# Designing a nanobody against a Variovorax monooxygenase family protein

The target is an antibiotic biosynthesis monooxygenase family protein from Variovorax.

Target sequence: MIVEVAEFRVKAEDHAEFGKALATGVEKFLSRSRGYRSHRILGGIESLGRYLLVVQWESVEDHMHGFRGGPTFADWRAIISPFFVQPPKMEHFAISDES

Starting nanobody, numbered sequentially like the target: QVQLVESGGGLVQAGDSLRLSCAASGLISNIIAMGWFRQAPGREREFVASIRRSGTTRYGTDSVKGRFAISRDNAKNTMYLQMNSLKPEDTAVYYCAAGLRGSGGGLDLYWGQGTQVTVSS

Computed backbone of the complex, before any changes:
């Protein structure tokens, strides 16, 4: 089990539309990928144009090869990437405090 | 329920221009946005430009900004991408995409088959 954290930057005036687009992309594509477990979408309070997508995956390979190399990745990017003002920043984390 | 047909791709020299067309047919009244994406070998498909029904446009990276222009002829249901000052790094398959209002309030995506653009140095 690992956690992906992806940061998106969009225009502040697009925050509501992007939030809906991100939720749609997760529902239709990300959440149906092998190894997906759960997600959380966080909208910035201090910065309306900032979003974090937090995804729990069975493995880094399920995210990087399964989803990003999979058949729906283009559809995922088509829904969300028109909003980007800069490339997303993404990292993977081990869960250090879960028993 | 929507068909998208791209045309206008080809082989050109660096510095040349091309105009891509994407004709939409079928259940087009539900289209809320159209756009262009491109994919070079070994790379992920990337956003180039989009236009909403309102006429609002968006562009991808700074490298296409100022060189490419998206437009739409609503009477013909055709979207265009004018590509000027082409560079070898613009070489890719260019895909037309349309976003439709989906059941449940989501966005349904439709893709064209793609048109090859090759820019030789």
């Amino acid at each position: 089990m690992i956690v992906e954290v992806a940061e998106f930057r969009v225009k502040a005036e697009d925050h509501a539309e992007f939030g809906k687009a991100l939720a749609t992309g997760v529902e239709k594509f990300l959440s149906r990928s092998r190894g997906y477990r759960s997600h959380r979408i966080l909208g910035g309070i201090e910065s309306l144009g900032r979003y974090l997508l937090v995804v729990q995956w069975e493995s880094v390979e399920d995210h990087m090869h399964g989803f990003r190399g999979g058949p729906t990745f283009a559809d995922w990017r088509a829904i969300i990437s028109p909003f980007f003002v800069q490339p997303p920043k993404m990292e993977h984390f081990a869960i250090s405090d879960e028993s | 329920q929507v068909q998208l047909v791209e045309s206008g791709g080809g082989l050109v020299q660096a510095g040349d221009s091309l105009r891509l067309s994407c004709a939409a047919s079928g259940l087009i009244s539900n289209i809320i946005a159209m756009g262009w994406f491109r994919q070079a070998p070994g790379r992920e498909r990337e956003f180039v430009a989009s236009i909403r029904r309102s006429g609002t446009t968006r562009y991808g990276t700074d490298s296409v900004k100022g060189r490419f222009a998206i437009s739409r002829d609503n009477a013909k249901n055709t979207m265009y991408l004018q590509m000027n000052s082409l560079k070898p790094e613009d070489t890719a398959v260019y895909y037309c995409a349309a976003g439709l209002r989906g059941s449940g309030g989501g966005l349904d995506l439709y893709w064209g088959q793609g048109t090859q653009v090759t820019v030789s140095s």

All structures here are computer models, and every effect on binding is predicted from them rather than measured.

## CDR3 and the target's helices

The binder's Leu109, in CDR3, rests against the target's Asp75, Ala78 and Ile79. Is L109V likely to hurt the interaction? No, it is predicted to stay about the same. The shorter valine reaches only Ala78, so the other contacts seem to contribute little. Only improvements are carried forward, and the starting nanobody remains the best design so far.

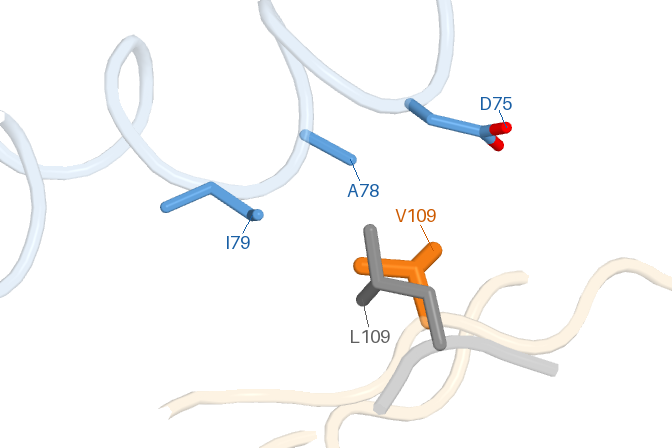
L109V beside the target's Asp75, Ala78 and Ile79, with the old side chain gray, the new one orange and target residues blue. Each close-up shows one of several predicted models, with close polar atoms joined by dashes; the discussion ignores those that don't recur across predictions.

Nearby, the binder's Leu107 makes a backbone hydrogen bond to the target's Lys28. Does L107N make the association less stable? Yes, the modelled association weakens. Asparagine keeps the bond, so the contacts do not explain the loss, though the position may prefer a nonpolar side chain.

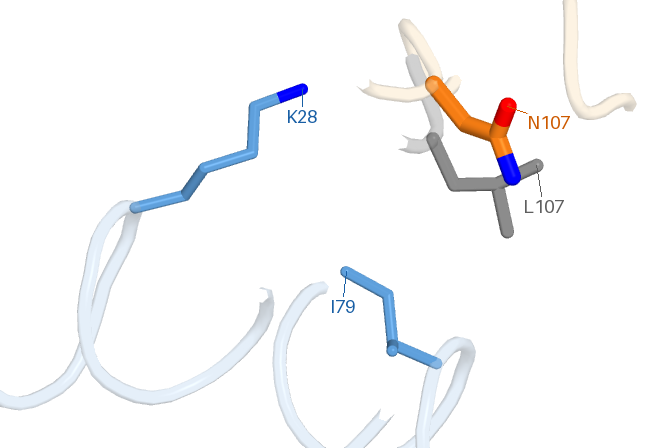
L107N with the target's Lys28 and Ile79.

Say we make L107I/D108L, changing that same leucine and the binder's Asp108, which forms a salt bridge with the target's Lys28. Gain, loss or no real change? No real change is predicted, and the pair is left behind. Ile107 keeps the backbone bond, while Leu108 finds no lasting partner. Either the salt bridge is worth little or isoleucine makes up for it.

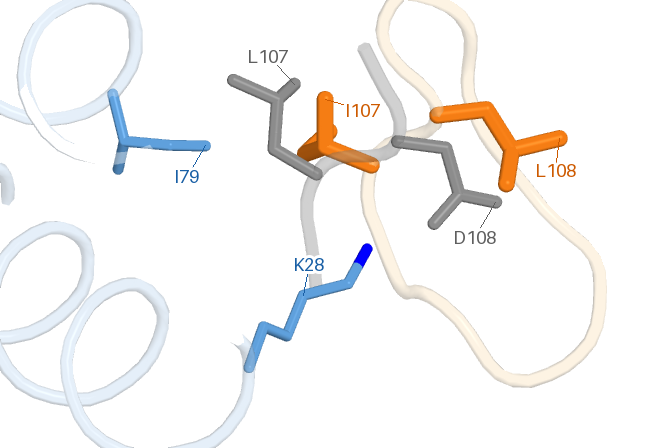
L107I/D108L near the target's Lys28 and Ile79.

The binder's Gly99, also in CDR3, has no steady contact with the target. Would G99I hurt? No, it is predicted to help, and this becomes the best design so far. Ile99 meets the target's Ile79, probably filling space that glycine left empty, and the nanobody shifts. The binder's Ile32, Ala33 and Phe37 gain contacts with the target's Glu17, Pro82 and Arg77, respectively. Framework residue Glu44 gives up the target's Phe73 and its salt bridges to Arg68 and Arg77, so the benefit may belong to the new pose as a whole.

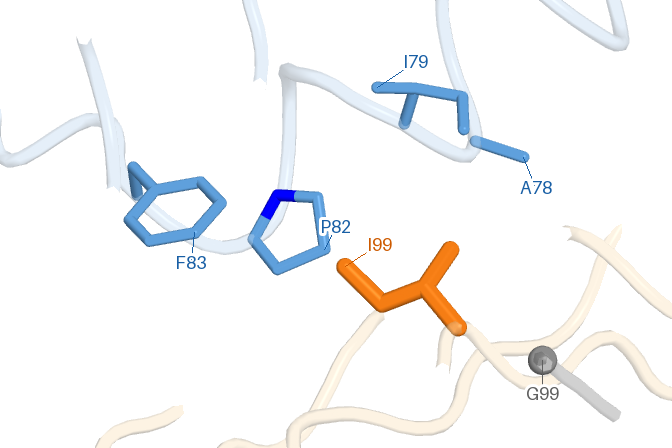
G99I among the target's Ala78, Ile79, Pro82 and Phe83.

## The three CDRs around the target's Glu17 and Phe83

In this pose, Arg52 of CDR2 pairs with the target's Asp14 and lies against Pro82 and Phe83. The binder's Leu107 touches the target's Ala21 and makes backbone hydrogen bonds to Thr24 and Lys28. Does R52W/L107V destabilize the association? Yes, severely in the prediction. The model cannot place the nanobody reliably, leaving no contacts to interpret. Tryptophan may be too bulky, but this step alone cannot separate the substitutions.

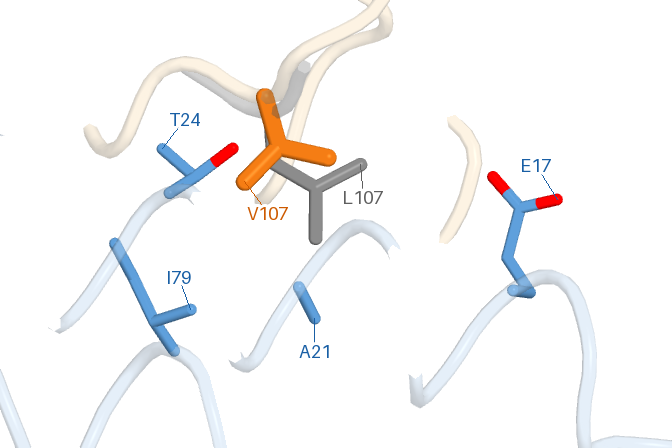
L107V with the target's Glu17, Ala21, Thr24 and Ile79.

Suppose we try I32V in CDR1, where isoleucine leans on the target's Glu17. Does binding gain, lose or hold steady? The prediction is a loss. Valine still touches Glu17, and the binder's Ile99 even picks up the target's Pro82, so the contacts offer no clear reason. Perhaps the extra carbon of isoleucine makes a snugger fit.

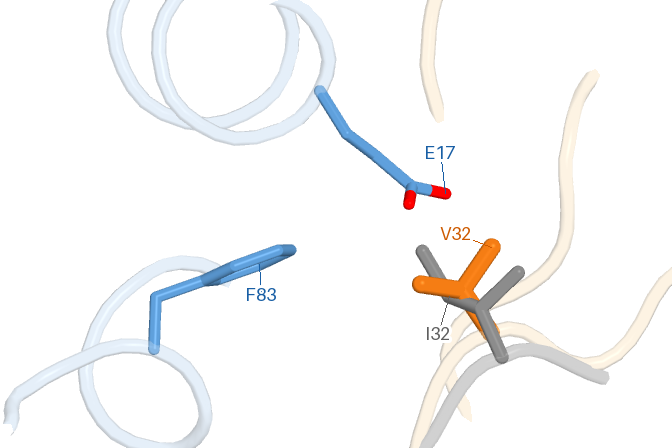
I32V beside the target's Glu17 and Phe83.

Return to the binder's Arg52, against the target's Asp14, Pro82 and Phe83, and Leu107, against Ala21, Thr24 and Lys28. Is R52L/L107V likely to do harm? No, it should help, by prediction, and it becomes the best design so far. Leu52 loses the salt bridge but keeps Pro82 and Phe83. Val107 nestles against Ala21, Thr24 and Ile79, retaining the backbone bond to Thr24, while the binder's Arg58 gains a hydrogen bond to the target's Ser81 backbone. Compact hydrophobic side chains seem to suit these largely nonpolar patches. Since R52W/L107V differs only at position 52, tryptophan was the trouble there.

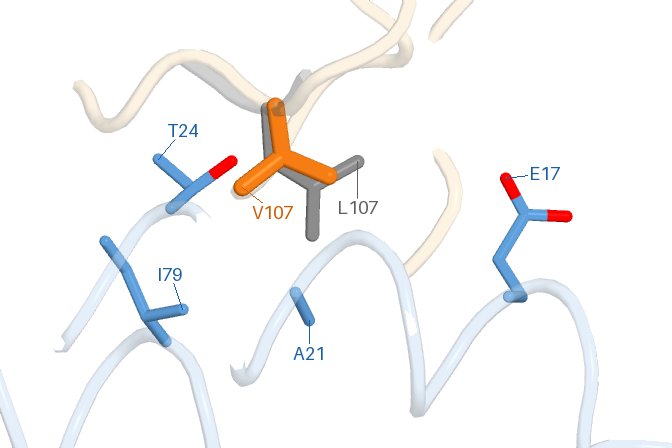
L107V among the target's Glu17, Ala21, Thr24 and Ile79.

The binder's Gly106 only grazes the target's Thr24, next to where Val107 meets Ala21, Thr24 and Ile79. Does G106T/V107Y make the complex less stable? Yes, it is predicted to be much less stable. Thr106 still just grazes Thr24. Tyr107 hydrogen-bonds to the target's Glu17 and spreads over Lys20, Ala21 and Thr24, but leaves Ile79. The binder's Phe37 and Phe47 lose the target's Ala74 and Arg77, respectively. The large ring may pry the nanobody away, although losing a flexible glycine could also matter.

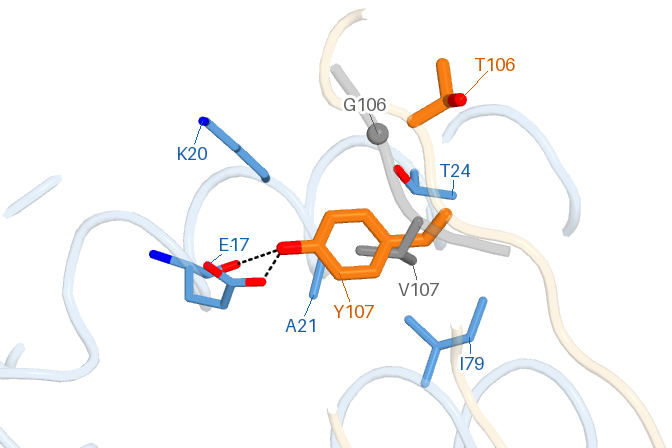
G106T/V107Y with the target's Glu17, Lys20, Ala21, Thr24 and Ile79.

## The target's Ser81 to Phe84 stretch and its surroundings

Arg58 of CDR2 bonds to the target's Ser81 backbone and touches Phe84, close to the similarly charged Arg77. Leu100 of CDR3 has no lasting contact. Say we introduce R58N/L100T: gain, loss or neither? A gain is predicted, giving a new best design so far. Asn58 hydrogen-bonds to the backbone of Ser81, Pro82 and Phe84, and the binder's Ile32 now reaches the target's Phe83. A short, neutral amide plausibly matches this exposed backbone while removing repulsion. Thr100 makes no steady contact, but an indirect contribution cannot be excluded.

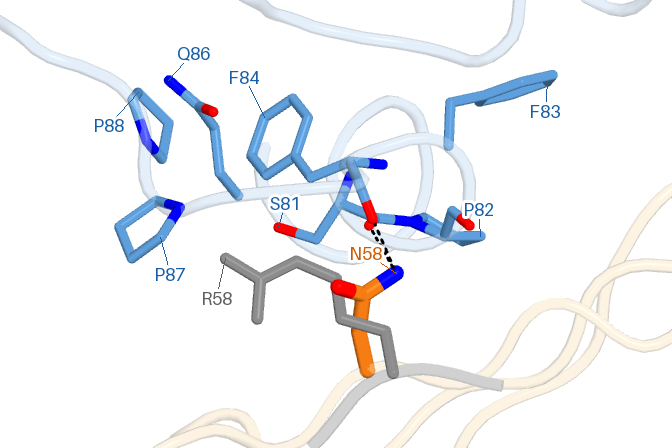
R58N beside the target's Ser81 to Phe84, with Gln86, Pro87 and Pro88.

Now the binder's Ile32 touches the target's Glu17 and Phe83, while Gly106 still skims Thr24. Would I32V/G106T hurt the interaction? Yes, it is expected to. Val32 loses Phe83, and Thr106 adds nothing. The binder's Thr56 gains the target's Lys11, but Asn58 loses its bond to Ser81, and Phe37 and Phe47 again slip off Ala74 and Arg77. Valine's shorter reach may be enough to explain the result, though those framework losses have accompanied G106T both times.

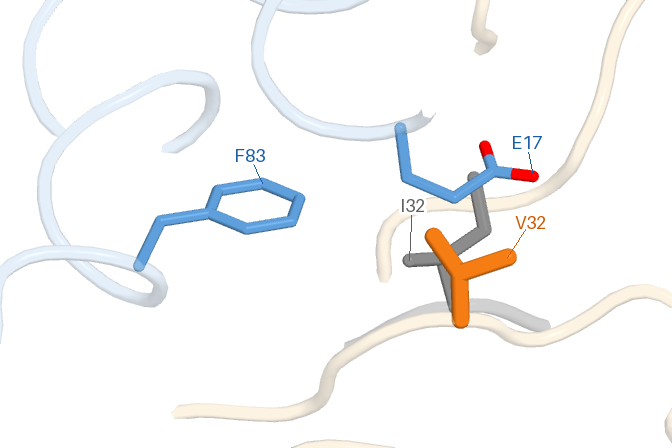
I32V with the target's Glu17 and Phe83.

The binder's Asn58 holds the target's backbone at Ser81, Pro82 and Phe84, and Leu109 covers Asp75, Ala78 and Ile79. Is the association less stable with N58Q/L109Y? Yes, the predicted drop is large. Gln58 keeps only Phe84, and Tyr109 trades Ala78 for the target's Phe29. The binder's Ile32 loses Phe83, and Asp108 loses its salt bridge to Lys28. Both replacements are longer, and either could spoil a close fit.

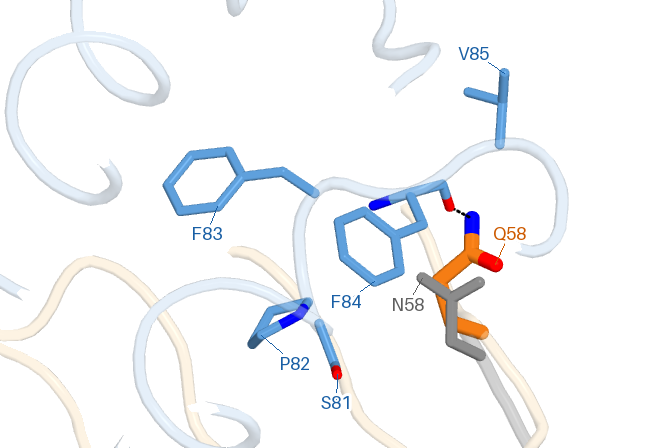
N58Q beside the target's Ser81, Pro82, Phe83, Phe84 and Val85.

Ser50 of CDR2 sits against the target's Pro82, and Ala97 of CDR3 lightly brushes Ala78. What would S50L/A97V bring: gain, loss or little change? A heavy loss is predicted, and no dependable binding arrangement emerges. There may be no room for a larger side chain at one or both positions.

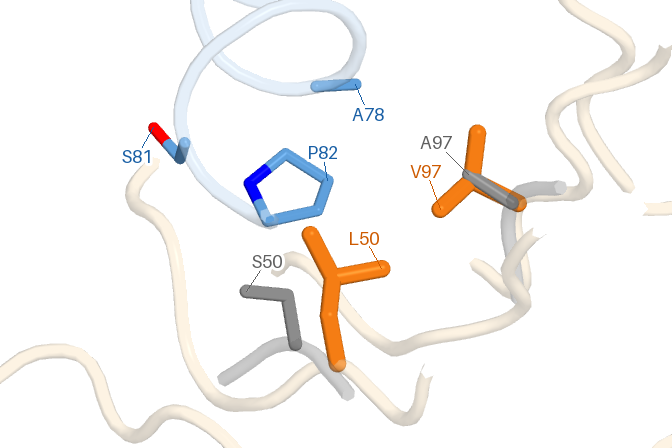
S50L/A97V with the target's Ala78, Ser81 and Pro82.

Consider again the binder's Asn58, on the target's backbone from Ser81 to Phe84, and Val107, on Ala21, Thr24 and Ile79. Is N58R/V107Y likely to hurt? Yes, badly, according to the model. Arg58 makes none of the backbone bonds and brings positive charge back near the target's Arg77. Tyr107 again bonds to Glu17 and abandons Ile79, while the binder's Ile32 loses Glu17 and Ile99 loses Phe83. Both designs with Tyr107 fare very poorly, which casts suspicion on its size without isolating it.

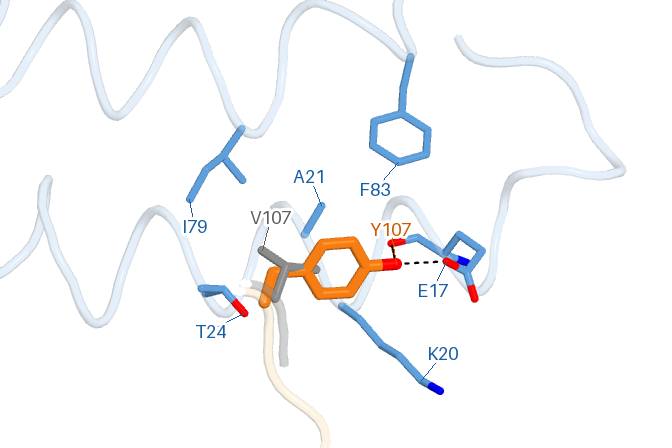
V107Y among the target's Glu17, Lys20, Ala21, Thr24, Ile79 and Phe83.

## Where the target's charged rim meets its hydrophobic patch

The binder's Ile32 spans the target's Glu17 and Phe83, and Gly105 of CDR3 just reaches Lys20. Does I32Q/G105D loosen the association? Yes, it is computed to be less stable. Gln32 hydrogen-bonds to Glu17 but loses Phe83. Asp105 forms no salt bridge with Lys20, although the binder's Val107 now touches that lysine. An exposed hydrogen bond, competing with water, may be poor compensation for hydrophobic contact.

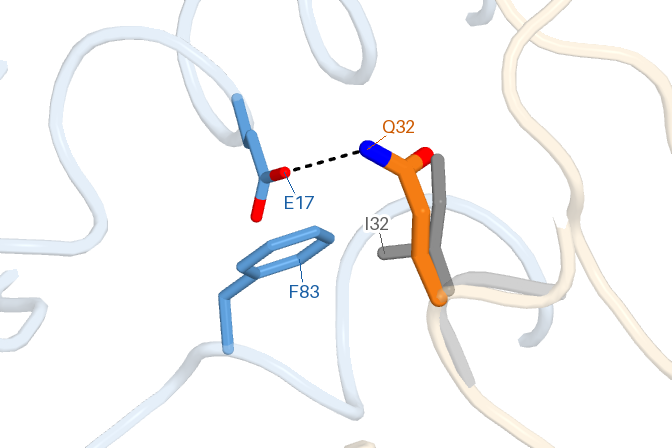
I32Q beside the target's Glu17 and Phe83.

In CDR2, Leu52 lies on the target's Pro82 and Phe83, while Thr57 has no steady partner. Say we build in L52R/T57I. Better, worse or much the same? Much the same is the prediction, so the pair is not kept. Arg52 retains those contacts and adds salt bridges to the target's Asp14 and Glu17, and Ile57 stays out of contact. The binder's Glu44 gains the target's Gly70, but Ile32 loses Phe83 and Asn58 loses its bond to Pro82. Gains and losses may cancel, and position 52 seems to accept either leucine or arginine.

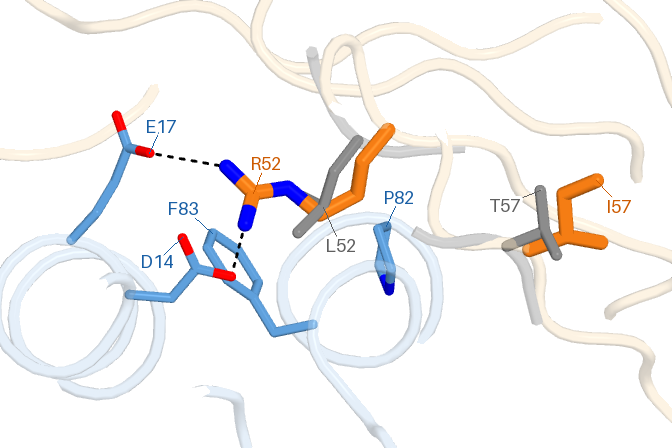
L52R/T57I with the target's Asp14, Glu17, Pro82 and Phe83.

Ala33 of CDR1 touches the target's Pro82. Would A33P harm the interaction? Yes, the predicted harm is large. Pro33 still meets Pro82, and the only contact lost is between the binder's Ile99 and the target's Phe83, which hardly accounts for so much. Proline restricts the backbone and removes its amide hydrogen, so it may distort the base of the loop.

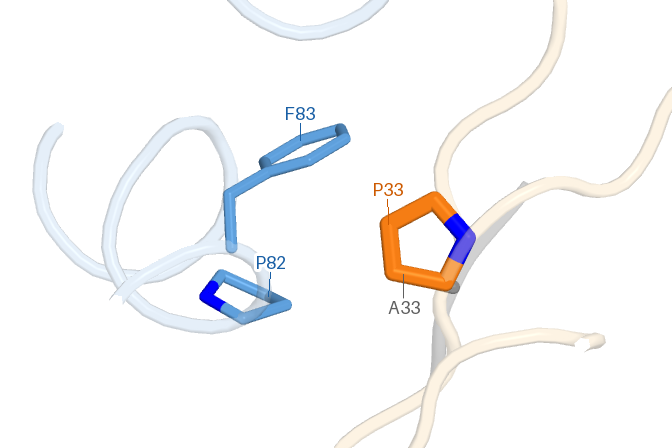
A33P beside the target's Pro82 and Phe83.

With the binder's Ile32 on the target's Glu17 and Phe83, and Asn58 bonded to the backbone of Ser81, Pro82 and Phe84, does I32N/N58V reduce stability? Yes, the model expects a weaker association. Asn32 scarcely reaches either partner. Val58 touches Pro82 and Phe84, but its side chain cannot form hydrogen bonds. Each position probably loses the chemistry that suits it, and their shares of the loss are unknown.

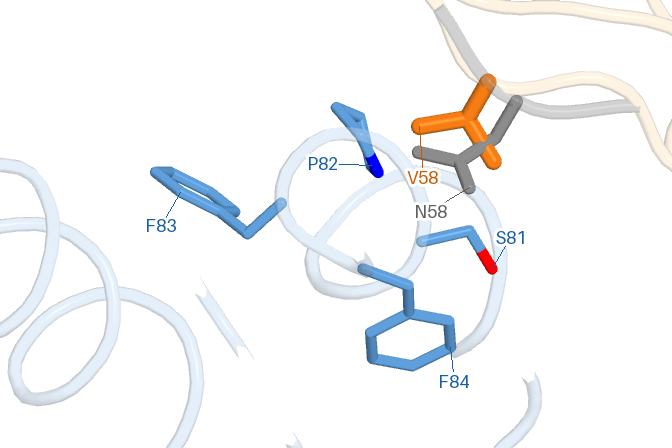
N58V with the target's Ser81, Pro82, Phe83 and Phe84.

In CDR3, Ile99 rests on the target's Ile79 and Phe83, and Arg101 has only a glancing contact with Glu17. Suppose we make I99H/R101P: gain, loss or no difference? A predicted loss. His99 keeps both neighbors and adds a hydrogen bond to the Ile79 backbone, while Pro101 has no steady contact. The binder's Arg53 takes a salt bridge with Glu17 as Ile32 lets go of it, and Val107 gains a backbone bond to the target's Lys28. These contacts do not explain the decline; burying a polar ring or stiffening the loop might.

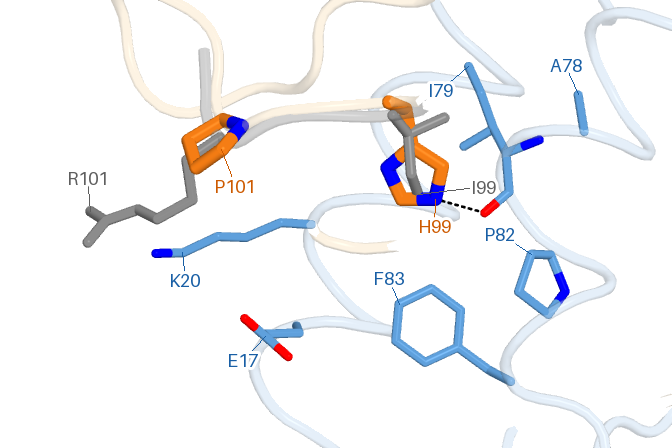
I99H/R101P among the target's Glu17, Lys20, Ala78, Ile79, Pro82 and Phe83.

Ser54 of CDR2 makes no lasting contact with the target. Is S54K likely to hurt? No, the predicted interaction stays about the same, and serine is retained. Lys54 forms a salt bridge with the target's Asp14, but a charge pair at the rim is probably too exposed to water to add much.

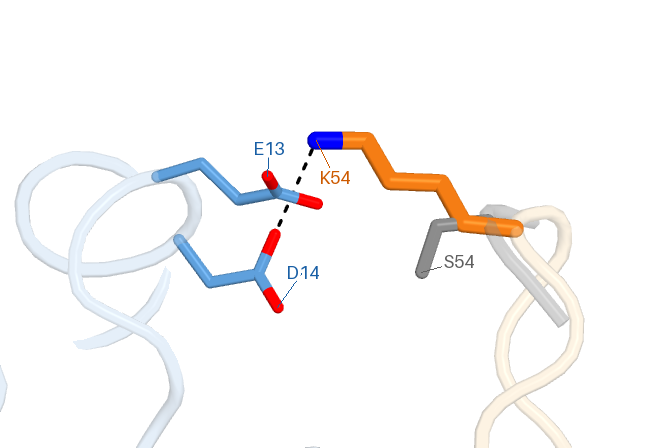
S54K near the target's Glu13 and Asp14.

## What this target wants from a binder

The best design overall carries G99I, R52L/L107V and R58N/L100T. It is predicted to bind far better than the starting nanobody, and its interface is modelled with confidence.

Final sequence: QVQLVESGGGLVQAGDSLRLSCAASGLISNIIAMGWFRQAPGREREFVASILRSGTTNYGTDSVKGRFAISRDNAKNTMYLQMNSLKPEDTAVYYCAAITRGSGGGVDLYWGQGTQVTVSS

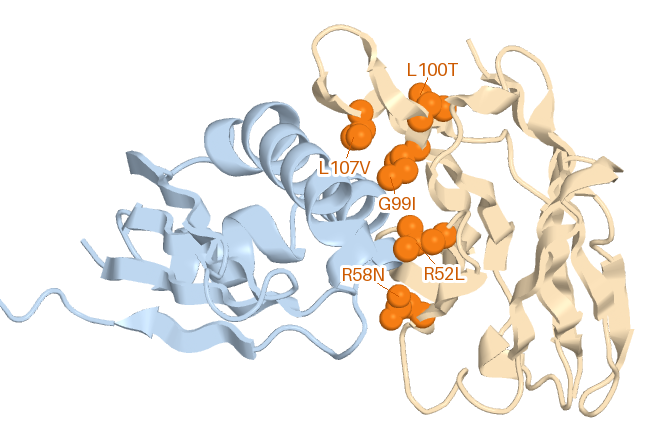
The final complex, with the target pale blue, the binder pale orange and the side chains that differ from the start as orange spheres.

The predictions favor a close hydrophobic fit around the target's Ile79, Pro82 and Phe83. On the binder, that means isoleucine at 99 and 32, a compact nonpolar residue such as valine at 107, and leucine or arginine at 52. At 58 they favor asparagine, whose short amide reaches the target's backbone at Ser81, Pro82 and Phe84. The binder's Leu109 and framework residues Phe37, Arg45, Phe47 and Trp111 cover the target's helical surface from Ala74 to Ser81.

The predictions argue against tryptophan at binder position 52, proline at 33, asparagine at 107 and valine at 32. Less certainly, since these substitutions come in pairs, they disfavor tyrosine at 107 or 109, polar residues at 32, and larger side chains at 50 or 97. Extra salt bridges at the rim bring no predicted gain, and new hydrogen bonds do not appear to repay a poorer fit on the hydrophobic patch.